Client: My target is a bacterial acylphosphatase: MSEIRKRIVFYGRVQGVGFRYTAKYLAQSLQLTGWVKNEWDGTVTMEIQGREPMINKLLVGLNQGHFITIEGMDTEEIPLEKESSFTVR

My starting antibody Fv is: VH: QVQLVQSGAEVKKPGASVKVSCKASGYNSNGVNIHWVRQAPGQGLEWMGYIMLSVGLTKYAQNFQDRVTMTRDTSISTAYMELSRLRSDDTAVYYCARPPRNPRYTGFYYWGQGTTVTVSS VL: DIVMSQSPSSLSASVGDRVTITCKSSQSLYFSAWDDNLLAWYQQKPGKSPKLLIYWASKRASGVPDRFSGSGSGTDFTLTISSLQPEDFATYYCQQSLSLYTFGQGTKLEIK

Where do they meet?

Consultant: All structures and outcomes here are computed predictions, not measurements. Numbering is sequential along each chain; H: and L: mark the heavy and light chains, and target residues have no prefix. The heavy chain lies along the strand from I70 to D74 and reaches the helix bearing N63. The light chain covers the loop around R13, and both chains meet E71.

Client: What does L:Y101R do?

Consultant: It comes out behind in the prediction, so the start remains the baseline. In CDR-L3, tyrosine's hydrogen bond to E71 gives way to an arginine salt bridge. However, H:N33 loses its side-chain hydrogen bond to E71, and H:Y105 no longer rests against that glutamate. The charge pair may not repay the disturbance around it.

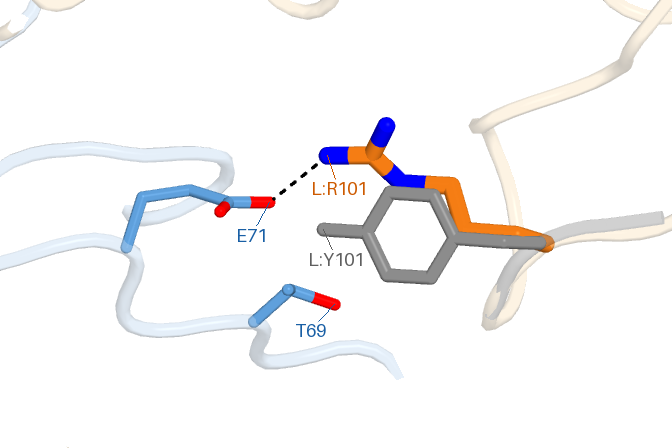
L:Y101R is shown near T69 and E71, with the old side chain gray, the new one orange and target residues blue. The close-ups each come from a single predicted structure, whose polar contacts are dashed; the text follows the consensus of the predictions, so the two can differ.

Client: And H:L57T + L:L98E?

Consultant: The pair is predicted to be harmless, without improving on the baseline. In CDR-H2, leucine lies against L59, V60 and N63 on the helix, whereas the smaller threonine reaches only N63. In CDR-L3, glutamate keeps the backbone hydrogen bond to R13 and adds a salt bridge. The effects could cancel, or both could be small.

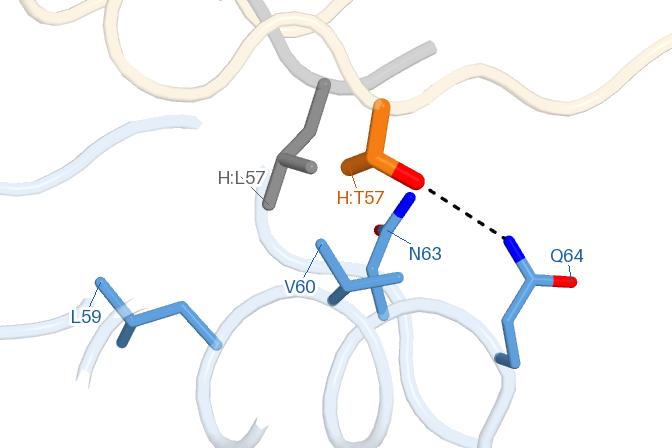
H:L57T is shown with L59, V60, N63 and Q64.

Client: How about H:N33H + H:N102L?

Consultant: This variant is expected to be a much weaker binder and is dropped. H:N33, in CDR-H1, hydrogen-bonds to the strand at I70 and E71. Histidine still bonds to both, but the backbone pairing with E71 disappears, as does that between H:P103 and G12. Position H:102, in CDR-H3, only grazes Y11 with either residue. This pair alone cannot tell us which substitution is responsible.

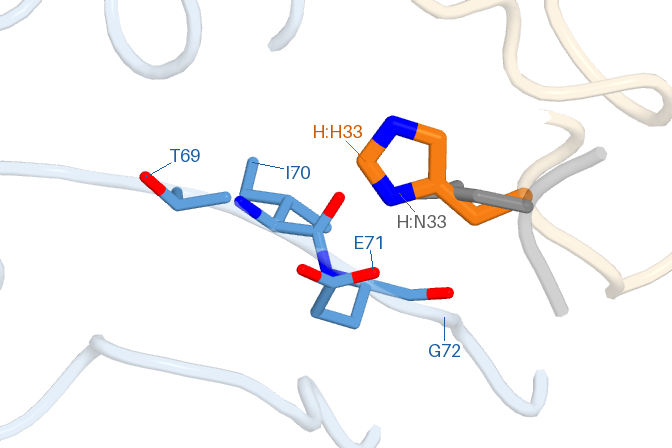
H:N33H is shown beside T69, I70, E71 and G72.

Client: What happens with L:F31Y?

Consultant: It comes out ahead in the prediction and becomes the baseline. The CDR-L1 phenylalanine sits against R13 and V17. Tyrosine gives up V17 but stays on R13 and hydrogen-bonds to the Q15 backbone, while H:M52 gains contact with G72. The added hydroxyl plausibly suits a loop with backbone groups available for bonding.

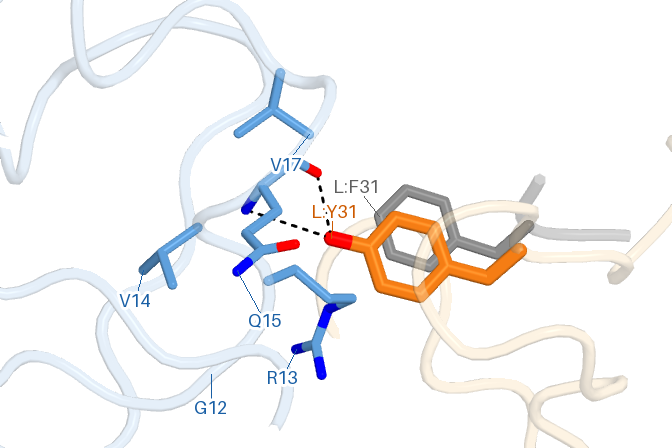
L:F31Y is shown with G12, R13, V14, Q15 and V17.

Client: With that in place, what about H:P99V?

Consultant: The prediction is essentially unchanged, so proline stays. Either residue at this CDR-H3 position only brushes E71. H:M52 loses its packing against G72 and M73, apparently at little cost.

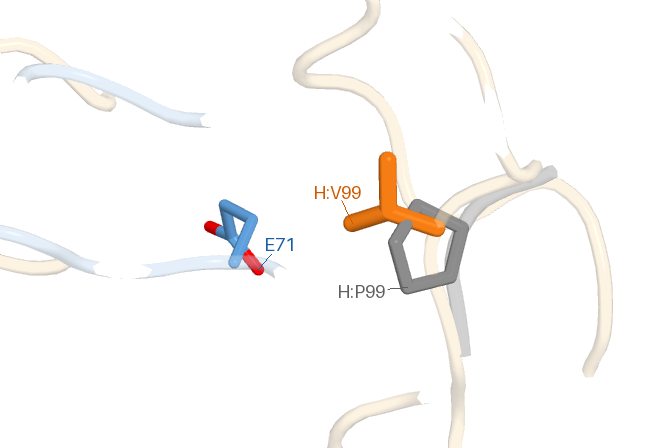
H:P99V is shown near E71.

Client: And H:N102F + L:Y101N?

Consultant: Together they are predicted to be very harmful, and neither is kept. In the baseline, L:Y101 hydrogen-bonds to R13 and E71 and leans on T69; the shorter asparagine has no lasting target contact. R13 also loses its contacts with L:L38 and L:S97. Phenylalanine at H:102 remains at the fringe of Y11, so losing the tyrosine is the likelier cause, though it is not isolated.

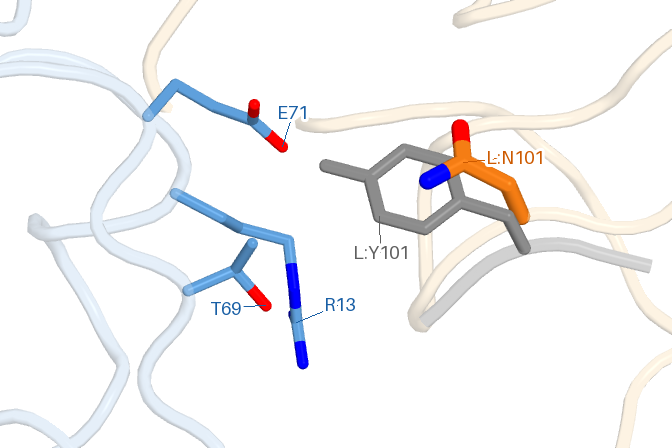
L:Y101N is shown with R13, T69 and E71.

Client: How does H:G56N fare?

Consultant: It is predicted to be helpful and joins the baseline. Neither glycine nor asparagine at this CDR-H2 position holds a contact with the target. Elsewhere, H:Y50 now rests against T69, but the contacts do not clearly explain the gain.

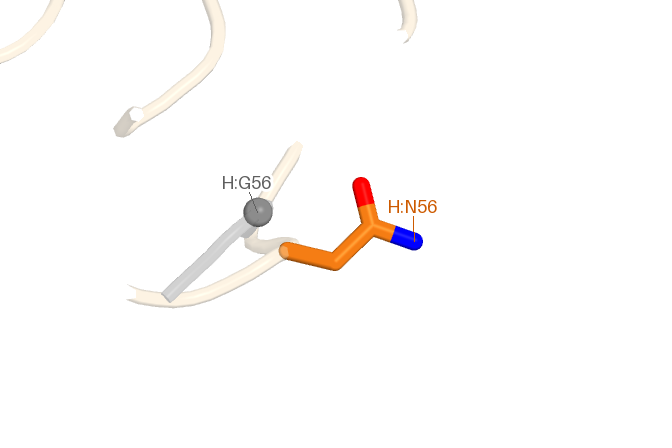
H:G56N is shown with no target residue close enough to draw.

Client: What about H:T58N + L:Y101E?

Consultant: That variant is expected to be a weaker binder, so the baseline holds. Position H:58 bonds to N63 through its backbone with either side chain. At L:101, a hydrogen bond to E71 is replaced by a negative charge close to that same glutamate. Repulsion is a reasonable explanation, although the substitutions come together.

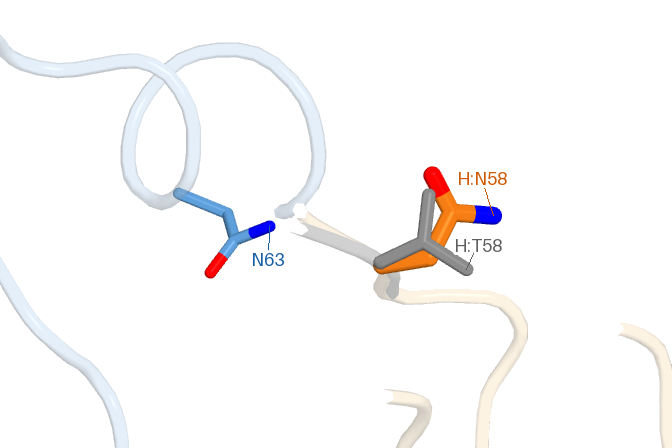
H:T58N is shown next to N63.

Client: What does L:L98E do alone?

Consultant: It comes out level in the prediction and is not carried forward. The backbone hydrogen bond to R13 persists, while leucine's packing against it is exchanged for a salt bridge. Drawing a charged group out of water has a cost, which may offset the attraction.

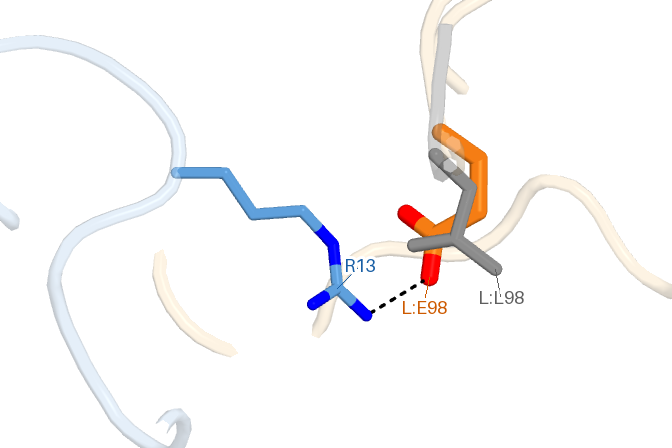
L:L98E is shown beside R13.

Client: And H:G31T + H:N102K?

Consultant: This variant is expected to be a stronger binder, and both substitutions enter the baseline. Threonine in CDR-H1 keeps glycine's backbone pairing with M73, and lysine, like asparagine, only skims Y11. The new contacts belong to neighbors in CDR-H3: H:P103 settles against Y11, and H:R104 against D41. That loop may be seated better, but neither substitution can be credited separately.

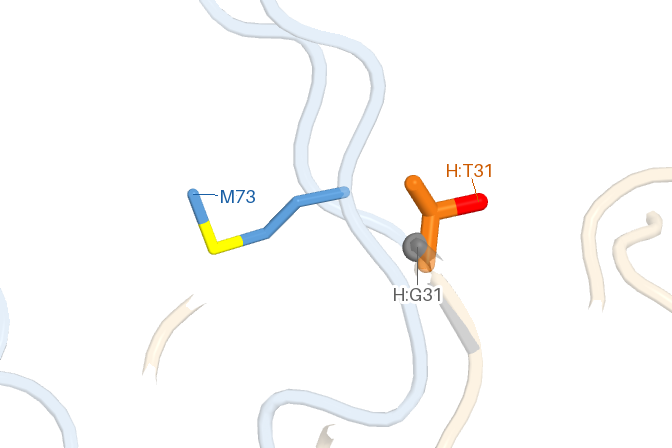
H:G31T is shown with M73.

Client: How does L:W34Y compare?

Consultant: It is predicted to be neutral, so tryptophan stays. The large CDR-L1 ring covers G12 and R13, whereas tyrosine hydrogen-bonds to the G12 backbone instead. Contacts elsewhere shift both ways, with H:Y105 gaining packing against E71 and H:P99 losing it. Either aromatic residue seems to be accommodated.

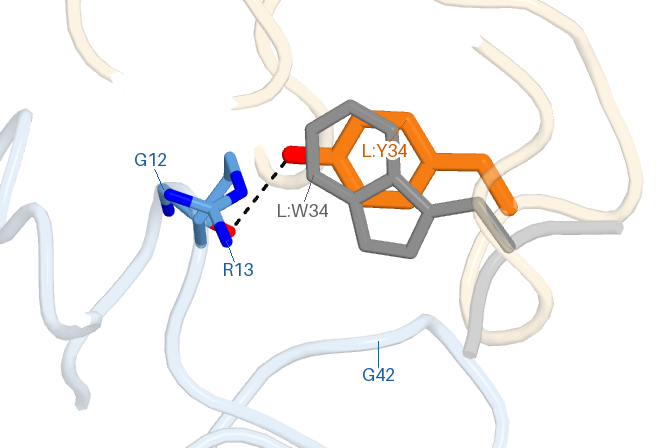
L:W34Y is shown with G12, R13 and G42.

Client: What about H:N33D + L:A33R?

Consultant: They come out far behind in the prediction and are set aside. Aspartate still touches E71 but loses the hydrogen bonds to the I70 and E71 backbone, and H:H35 loses its bond to E71. Unlike asparagine, aspartate has no side-chain donor, and its charge may repel E71. Arginine at L:33 keeps alanine's contact with Q15 and adds G16, while L:L98 loses its bond to R13. I suspect the aspartate, but cannot clear the arginine.

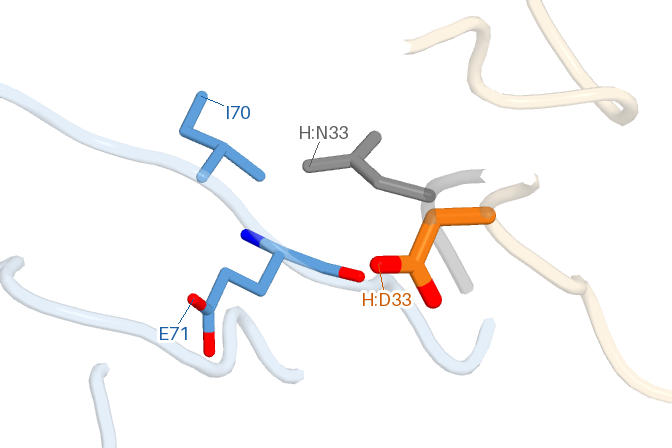
H:N33D is shown near I70 and E71.

Client: And L:Y31Q?

Consultant: It is predicted to be very harmful, so tyrosine remains. Glutamine scarcely reaches R13 and loses the bond to the Q15 backbone, while heavy-chain contacts are both gained and lost. Since phenylalanine and tyrosine each lie against R13, the ring probably provides support that a flexible polar side chain cannot.

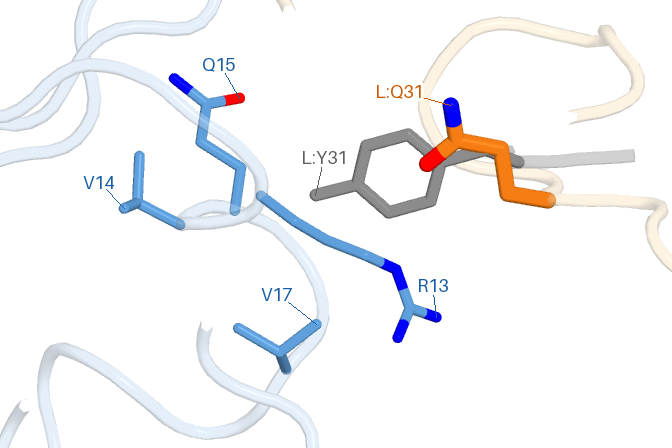
L:Y31Q is shown with R13, V14, Q15 and V17.

Client: What happens with H:T31M + L:Y101R?

Consultant: A much weaker binder is expected, and the baseline stands. Methionine preserves the backbone pairing with M73. Arginine forms a salt bridge with E71 in place of tyrosine's hydrogen bonds to R13 and E71, and H:R101 loses its bond to the M73 backbone. This agrees with the earlier L:Y101R result, though methionine may add to the loss.

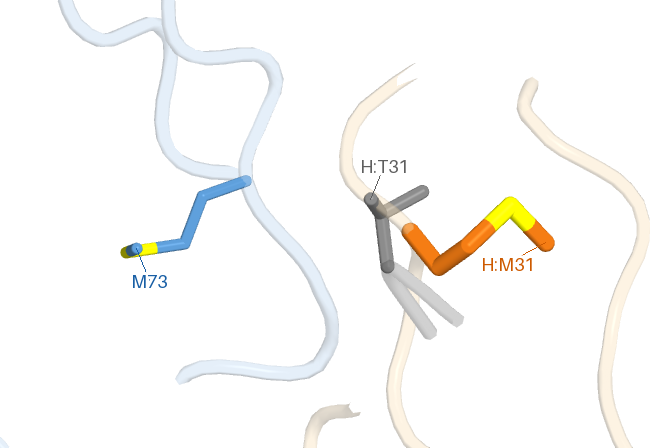
H:T31M is shown beside M73.

Client: What does H:N33H do alone?

Consultant: It comes out far behind in the prediction and is not kept. Histidine retains the bonds to the I70 and E71 backbone and adds packing against I70. However, H:P99 loses contact with E71, and H:R101 with Y11 and the M73 backbone. The bulkier ring may displace CDR-H3, which could also account for the earlier result with H:N33H + H:N102L.

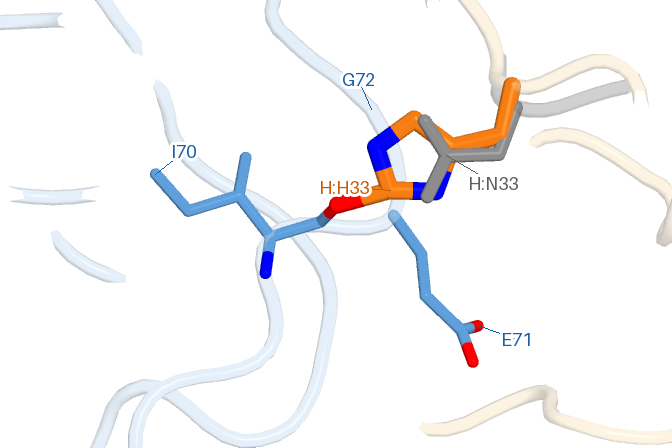
H:N33H is shown with I70, E71 and G72.

Client: Which design is best overall?

Consultant: The one carrying L:F31Y + H:G56N + H:G31T + H:N102K. It comes out far ahead of the start in the prediction, with a confidently modelled interface. Its sequence is: VH: QVQLVQSGAEVKKPGASVKVSCKASGYNSNTVNIHWVRQAPGQGLEWMGYIMLSVNLTKYAQNFQDRVTMTRDTSISTAYMELSRLRSDDTAVYYCARPPRKPRYTGFYYWGQGTTVTVSS VL: DIVMSQSPSSLSASVGDRVTITCKSSQSLYYSAWDDNLLAWYQQKPGKSPKLLIYWASKRASGVPDRFSGSGSGTDFTLTISSLQPEDFATYYCQQSLSLYTFGQGTKLEIK

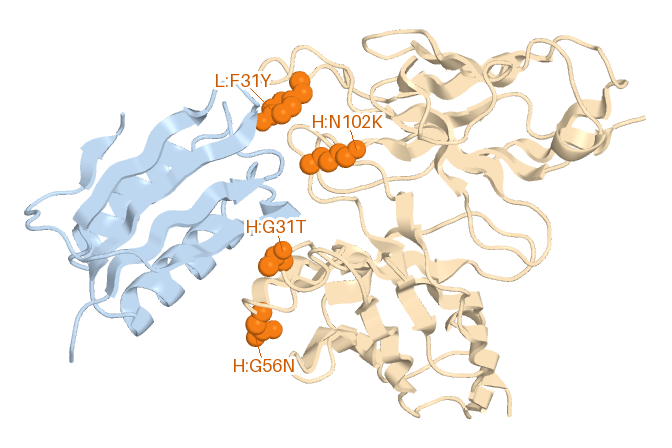
The whole final complex is shown with the target pale blue, the binder pale orange and side chains that differ from the start as orange spheres.

Client: So what does this target want from a binder?

Consultant: Along the strand, the predictions favor backbone pairing from H:31 and H:33, with a compact, neutral asparagine at H:33. Around them, H:H35 bonds to E71, H:M52 supplies nonpolar packing and H:R101 pairs with D74. At the R13 loop, they favor tyrosine at L:31, offering both ring and hydroxyl, and accept tryptophan or tyrosine at L:34. Tyrosine at L:101 links R13 with E71. They also favor H:N56, and H:T31 together with H:K102, perhaps for indirect reasons.

The choices to avoid are histidine at H:33, glutamine at L:31 and arginine at L:101. Paired variants also argue against aspartate at H:33 and asparagine or glutamate at L:101. New salt bridges to R13 or E71 bring no predicted gain in these variants; the predictions favor keeping the aromatic packing and neutral hydrogen-bond partners around those charges.